The target is 2-C-methyl-D-erythritol 4-phosphate cytidylyltransferase from Prochlorococcus marinus.

Target sequence: MHFLIPAAGSGSRMKAGKNKLLIDLEGESLIYWTLKSVFSASSTNWVGIIGQPKDKELLLNSAKNFAHKVHWINGGDTRQESVFNGLKALPKDAEKVLIHDGARCLINPELIDQCANQLDQNEAVILATKVTDTIKIVDNEGFIKETPDRNYLWAAQTPQGFLVDRLKKAHTMAIDKNWKVTDDASLFEMLNWKVKIIEGTYSNIKITSPIDLKIAKLFVKNSTPS

Starting nanobody, numbered sequentially along the chain: QVQLVESGGGLVQAGGSLRLSCAASGFTVSGRSSGWYRQAPGKQRELVAAISSGGLTAYADFVKGRFTISRGNAKNTVYLQMNSLSVEDTAVYYCATSGEAEGGELPYAYWGQGTQVTVSS

A model of the two together, with the target as the first chain:
């Protein structure tokens, strides 16, 4: 199984400055914990980190003993472009790829292996969790328009897994049609290609706030033998 | 206009229960990470419980299953149900909620004014 880890960050959710994947979590960087989980999965054979050239030295240094096992790929201006750069950098014989957000440092290696196994019978899979909160659709002025039935709502996570040739085609068509997406599964949906859900865990959070970092610290501390 | 207001504190005997509420105005708590913190006299503020944007709950070790954090979207409120209270739980309790992320740093948290919890033996 080949992995791509977008590490260029999202400018819309993070201020300019230090890459959040370098933030300390119990003595190691966020990216270190992510790599520890990815390399703990039995299906992992190849890992690419996609980031900005200015972050390369810092990210690889913070990866410590994993640094010699990963391949660096220069990212683009967006997550979508960065993923496409990663796809083009895969070995020519790569058939299946998992895309995993670097800020999801609590991913369970067994779920990684489940995603990999499901690609034997599916062209695309994602982790997702059932929505627990009531979700509101809101207009540009902040007024509530409607409340969807949450029984049909799932929150998408990563890994997201794909057949490489299919995902490359989807990204190429997205460029041609000027499609903008926040995850790779959306490209399959826009092409009416099927995507299978695997139920993930709520502990597989994406670190996007100071409170998320404190939550992650509690999970790492509780799971680490003293 | 953004405001968090804690309520539900007070005096309770050891072994008793309290339910703290944190009402938000000027923004919605749905889809945001929120937390309860406490500060005892002469001590630093410490995390008690947190709930992520996706609904994951996490608790400090000293909670030991006694407290439950939740979000009530109908009232735009974050709750802390506190059971089996002991004297060591006496503190001012503060609610915090994350703001919007902007660029490369984690967003600033909004804080309430706090509510006093006093547990008598």
């Amino acid at each position: 199984m080949h992995f791509l880890i977008p590490a260029a960050g999202s400018g819309s959710r993070m201020k300019a400055g230090k890459n959040k994947l370098l933030i300390d979590l119990e003595g190691e960087s966020l990216i270190y914990w992510t790599l520890k989980s990815v390399f703990s999965a039995s299906s992992t054979n190849w890992v690419g980190i996609i980031g900005q050239p200015k972050d390369k030295e810092l990210l690889l240094n913070s990866a410590k003993n994993f640094a010699h096992k990963v391949h660096w790929i220069n990212g683009g201006d967006t997550r979508q472009e960065s993923v496409f750069n990663g796809l083009k950098a895969l070995p020519k014989d790569a058939e299946k790829v998992l895309i995993h957000d670097g800020a999801r440092c609590l991913i369970n290696p067994e779920l990684i292996d489940q995603c990999a196994n499901q690609l034997d019978q599916n062209e695309a899979v994602i982790l997702a969790t059932k929505v627990t909160d009531t979700i509101k659709i809101v207009d540009n002025e902040g007024f509530i328009k409607e409340t969807p039935d949450r029984n049909y709502l799932w929150a998408a996570q990563t890994p997201q897994g794909f057949l490489v040739d299919r995902l490359k085609k989807a990204h190429t068509m997205a460029i041609d049609k000027n499609w903008k997406v926040t995850d790779d599964a959306s490209l399959f949906e826009m092409l009416n290609w099927k995507v299978k859900i695997i139920e993930g865990t709520y502990s597989n959070i994406k670190i996007t706030s100071p409170i998320d970092l404190k939550i992650a610290k509690l999970f790492v501390k509780n799971s680490t033998p003293s | 206009q953004v405001q968090l207001v804690e309520s539900g504190g007070g005096l309770v005997q050891a072994g008793g229960s309290l339910r703290l509420s944190c009402a938000a105005s000027g923004f919605t708590v749905s889809g945001r990470s929120s937390g309860w913190y406490r500060q005892a006299p002469g001590k630093q503020r410490e995390l008690v419980a947190a709930i992520s944007s996706g609904g994951l709950t996490a608790y400090a070790d000293f909670v030991k299953g006694r407290f439950t954090i939740s979000r009530g979207n109908a009232k735009n409120t974050v709750y802390l149900q506190m059971n089996s209270l002991s004297v060591e739980d006496t503190a001012v309790y503060y609610c915090a909620t994350s703001g919007e992320a902007e660029g490369g740093e984690l967003p600033y948290a909004y804080w309430g004014q706090g509510t006093q919890v006093t547990v008598s033996s």

All structures and outcomes here come from computed predictions, not from measurements.

## Round 1

Problem: Does the S33M substitution in the binder's CDR1 enhance predicted binding?

Solution: No, it reduces predicted binding. Neither version docks reliably, so contacts cannot explain the loss. The starting design remains the reference, meaning the best design so far.

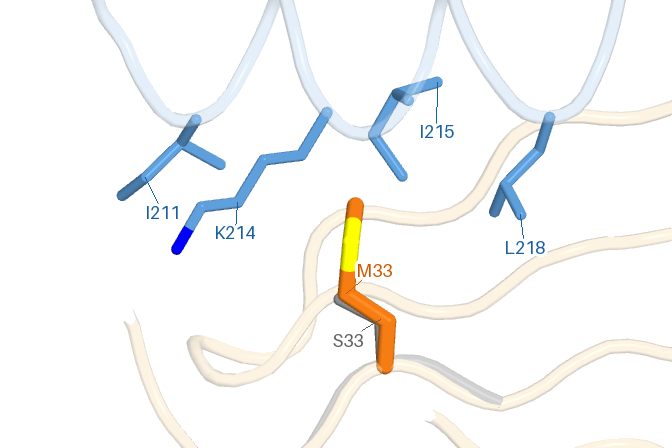
S33M near target Ile211, Lys214, Ile215 and Leu218 (blue), with the old side chain gray, the new one orange and the old binder overlaid on the new pose. These views use one predicted model apiece and draw its polar contacts as dashes; the discussion ignores those that don't recur across predictions.

## Round 2

Problem: What happens to predicted binding with G31N, also in CDR1?

Solution: It likely goes down. Asparagine adds a polar side chain where glycine has none, but the binder's placement is too uncertain to show why that matters. Gly31 stays.

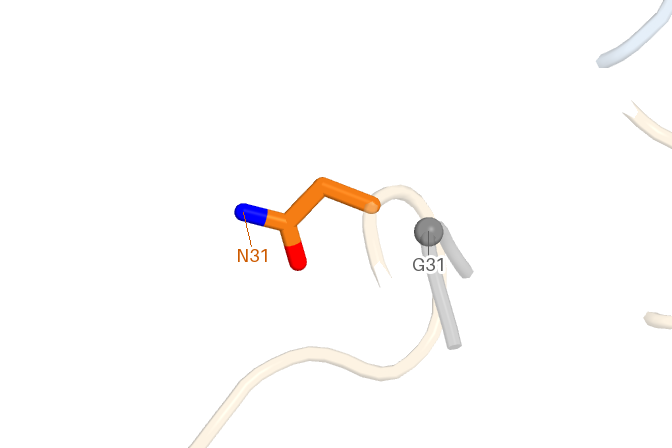
G31N, with no target residue near enough to be drawn.

## Round 3

Problem: How does S98F, in CDR3, stack up against the reference on predicted binding?

Solution: Behind it. A large aromatic ring replaces a small polar side chain, and again neither model is reliable enough to supply a cause. The reference is unchanged.

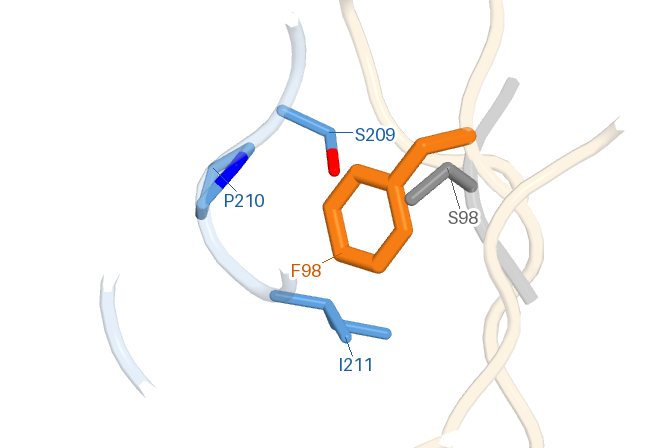
S98F with target Ser209, Pro210 and Ile211.

## Round 4

Problem: Do the CDR3 substitutions G104M and P107W together improve predicted binding?

Solution: No, they are predicted to weaken it. Both add bulk to the loop, but the docking remains uncertain and neither can be blamed individually. Both are dropped.

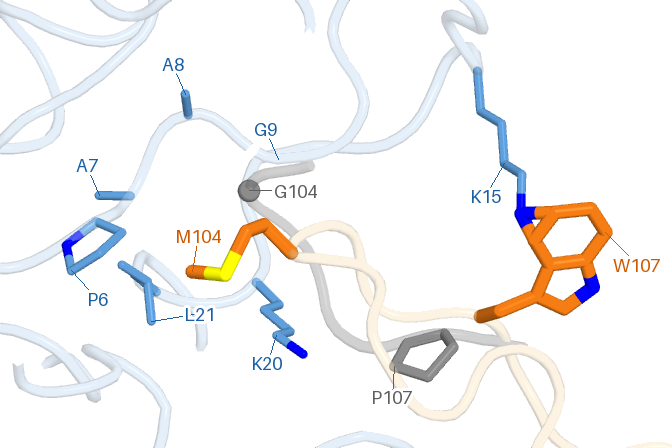
G104M and P107W near target Pro6 to Gly9, Lys15, Lys20 and Leu21, with the old binder overlaid on the new pose.

## Round 5

Problem: What is expected to happen to binding with S52A, in CDR2?

Solution: It likely goes up. The binder now settles into a credible pose, with its Ala52 lightly touching target Ile205, Asp212 and Ile215. A methyl group may suit the nearby isoleucines, though such faint contacts hardly explain the gain. S52A joins the reference.

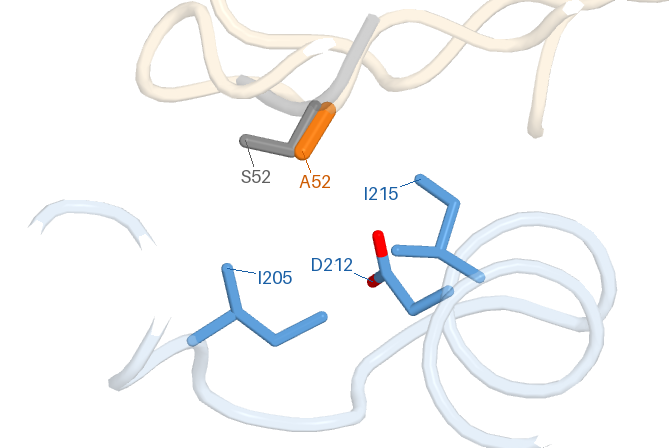
S52A with target Ile205, Asp212 and Ile215.

## Round 6

Problem: How does E102S, in CDR3, compare with the reference on predicted binding?

Solution: Roughly level. Binder Glu102 only grazes target Lys15, and serine instead grazes target Arg13. Despite these basic neighbours, the negative charge appears to contribute little. The reference keeps Glu102.

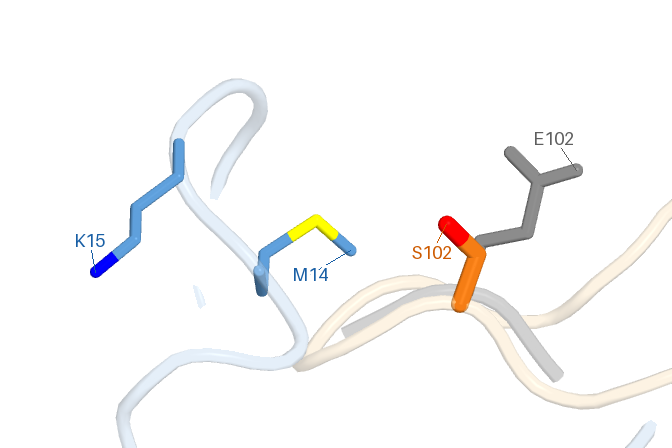
E102S with target Met14 and Lys15.

## Round 7

Problem: Does P107A, in CDR3, strengthen predicted binding?

Solution: Yes, the predicted gain is large. Binder Pro107 rests against target Ser209 and Pro210. Alanine keeps the Ser209 contact and forms a backbone-to-backbone hydrogen bond with target Thr208.

Proline lacks an amide hydrogen and restricts the shape of a loop, so replacing it plausibly frees the main chain to pair with the target. P107A is carried forward alongside S52A.

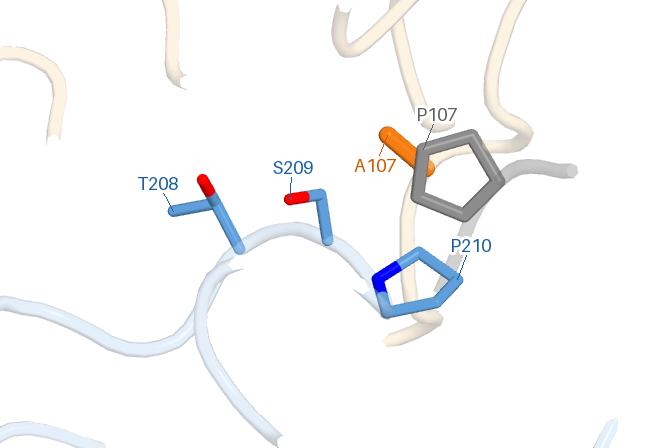
P107A with target Thr208, Ser209 and Pro210.

## Round 8

Problem: What happens to modelled binding with L106H, in CDR3?

Solution: It likely drops sharply. Binder Leu106 nestles against target Lys20, Ile23, Thr208, Ser209 and Pro210, whereas histidine merely brushes Thr208. The backbone hydrogen bonds from binder Gly104 to target Lys20 and from binder Ala107 to target Thr208 also disappear.

Leucine seems to be a hydrophobic anchor that holds the surrounding loop in place, a role for which a flat, polar ring is poorly suited. Leu106 stays.

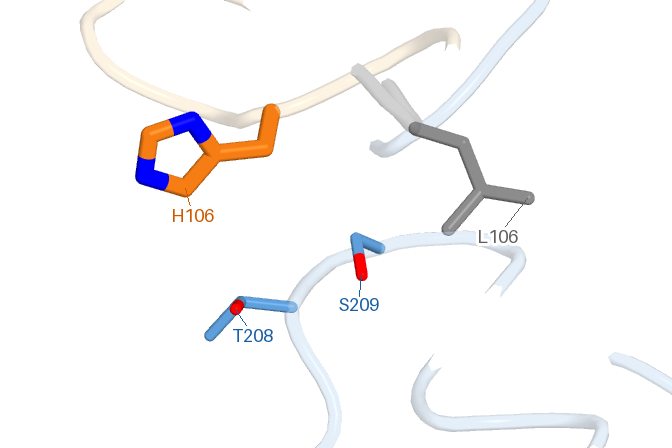
L106H near target Thr208 and Ser209, with the old binder overlaid on the new pose.

## Round 9

Problem: How does the CDR3 pair S98A and A109L stack up against the reference on predicted binding?

Solution: Ahead of it. Binder position 98 skims target Ser209 and Ile211 as either serine or alanine. Binder Ala109 has no consistent contact, but Leu109 reaches target Pro210 and Ile211. Elsewhere, Leu47 in the binder's framework gains packing against target Lys214.

Covering a nonpolar patch with leucine is a plausible explanation, but the substitutions arrive together, so the credit belongs to the pair. Both enter the reference.

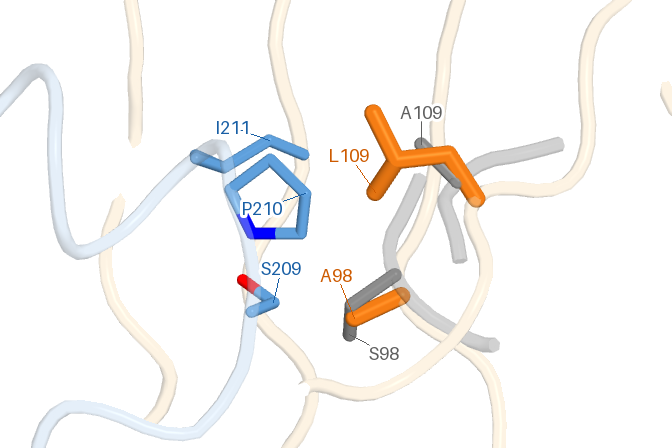
S98A and A109L with target Ser209, Pro210 and Ile211.

## Round 10

Problem: Does A107I, in CDR3, enhance predicted binding?

Solution: No, it reduces predicted binding. Isoleucine retains alanine's backbone hydrogen bond to target Thr208 and its contact with Ser209, and even adds packing against Thr208. The contacts therefore do not explain the loss. One possibility is that a bulky, branched side chain sits less comfortably where the main chains meet. Ala107 stays.

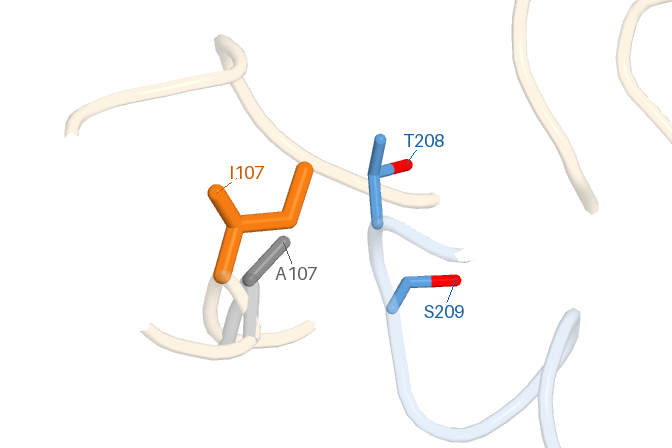
A107I with target Thr208 and Ser209.

## Round 11

Problem: What happens to predicted binding when I51M in CDR2 is combined with E105W in CDR3?

Solution: It likely stays put. Binder position 51 makes only glancing contact with target Ile215 either way. Binder Glu105 lies against target Gly17 and hydrogen bonds to its backbone, while tryptophan instead spreads over target Lys18, Asn19, Lys20 and Ile23.

The new packing may offset the lost hydrogen bond, although neither substitution is tested alone. Neither is kept.

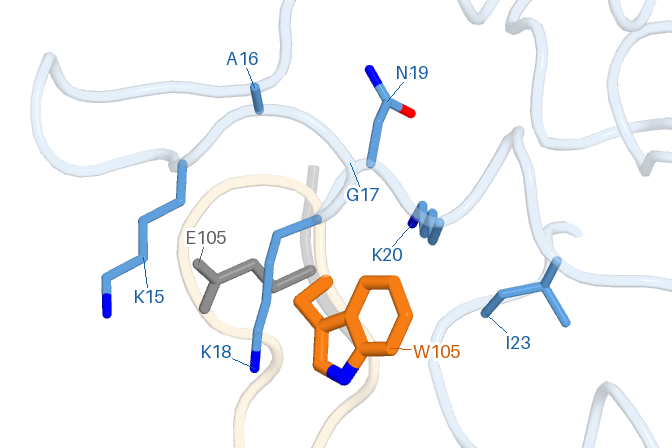
E105W with target Lys15 to Lys20 and Ile23.

## Round 12

Problem: Where does S30N, in CDR1, stand against the reference on predicted binding?

Solution: About level with it. Binder Ser30 lightly touches target Asp133, Thr134 and Ile135, and asparagine keeps similarly faint contact with Asp133 and Ile135. The position appears peripheral, accepting either small polar residue. Ser30 stays.

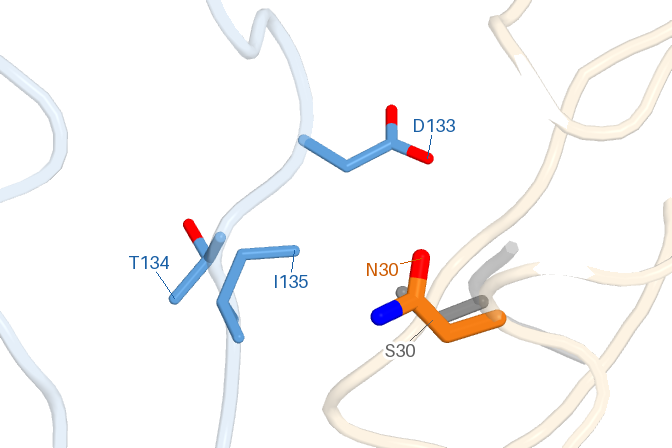
S30N with target Asp133, Thr134 and Ile135.

## Round 13

Problem: Does A52S, which restores the starting residue in CDR2, improve predicted binding?

Solution: No, predicted binding is essentially unaltered. Both residues just reach target Ile205, Asp212 and Ile215. Alanine's advantage in round 5 thus seems to depend on context, perhaps fading once CDR3 holds the binder in place. The reference keeps Ala52.

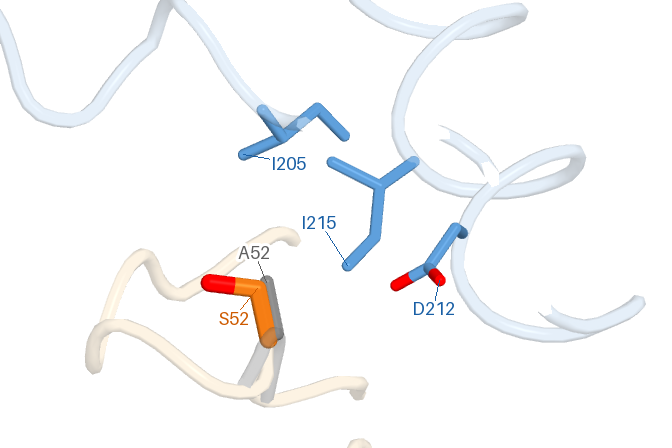
A52S with target Ile205, Asp212 and Ile215.

## Round 14

Problem: What is expected to happen to binding with G104T, in CDR3?

Solution: It likely stays about the same. Threonine preserves glycine's backbone hydrogen bond with target Lys20 and adds packing against target Ala8 and Asn19, without evident benefit. This suggests that the main chain matters more here than the side chain. Gly104 stays.

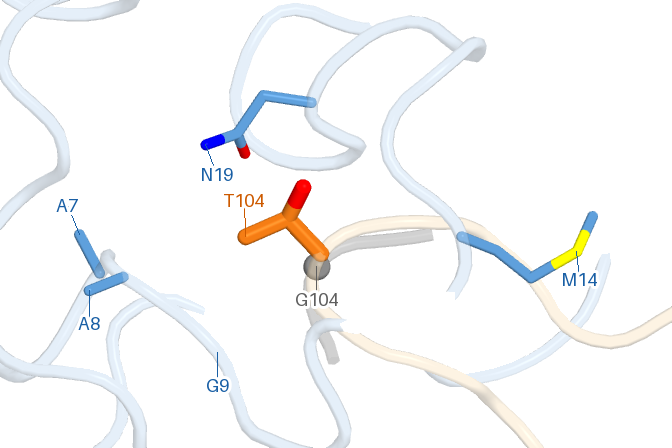
G104T with target Ala7, Ala8, Gly9, Met14 and Asn19.

## The best design

The best design in the series carries S52A, S98A, P107A and A109L. It ranks far above the start, and its interface is predicted with confidence.

Final sequence: QVQLVESGGGLVQAGGSLRLSCAASGFTVSGRSSGWYRQAPGKQRELVAAIASGGLTAYADFVKGRFTISRGNAKNTVYLQMNSLSVEDTAVYYCATAGEAEGGELAYLYWGQGTQVTVSS

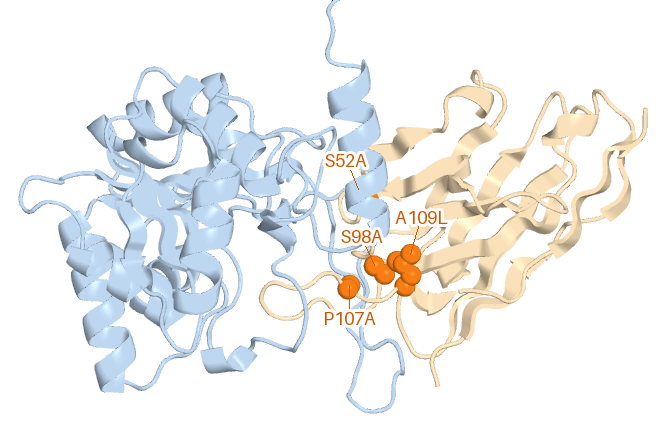
The whole final complex, with the target pale blue, the binder pale orange and the side chains that differ from the start as orange spheres.

## What this target wants

The predictions favor a CDR3 that pairs its backbone with target Lys20 and Thr208, through binder positions 104 and 107. Between them, they favor the aliphatic anchor Leu106. Position 107 does best with alanine, which is small and leaves the main chain free to bond, while 104 accepts glycine or threonine. Hydrophobic Leu109, lying over target Pro210 and Ile211, is favored in combination with Ala98.

Other modelled contacts extend the interface, though most are not tested by substitution. Binder Ala50 and Ala58 meet target Ile215, and binder Leu56 covers target Tyr202, Ser203, Ile205 and Phe219. Among the polar contacts, binder Ser33 hydrogen bonds to target Asp212, while framework Arg71 and Asn73 engage target Asp133 through a salt bridge and a hydrogen bond, respectively.

The predictions disfavor histidine at binder position 106 and proline or isoleucine at 107. In the uncertainly docked starting design, they also disfavor S33M, G31N, S98F and the G104M and P107W pair. Overall, they favor preserving the leucine anchor and its neighbouring backbone bonds over simply adding bulk.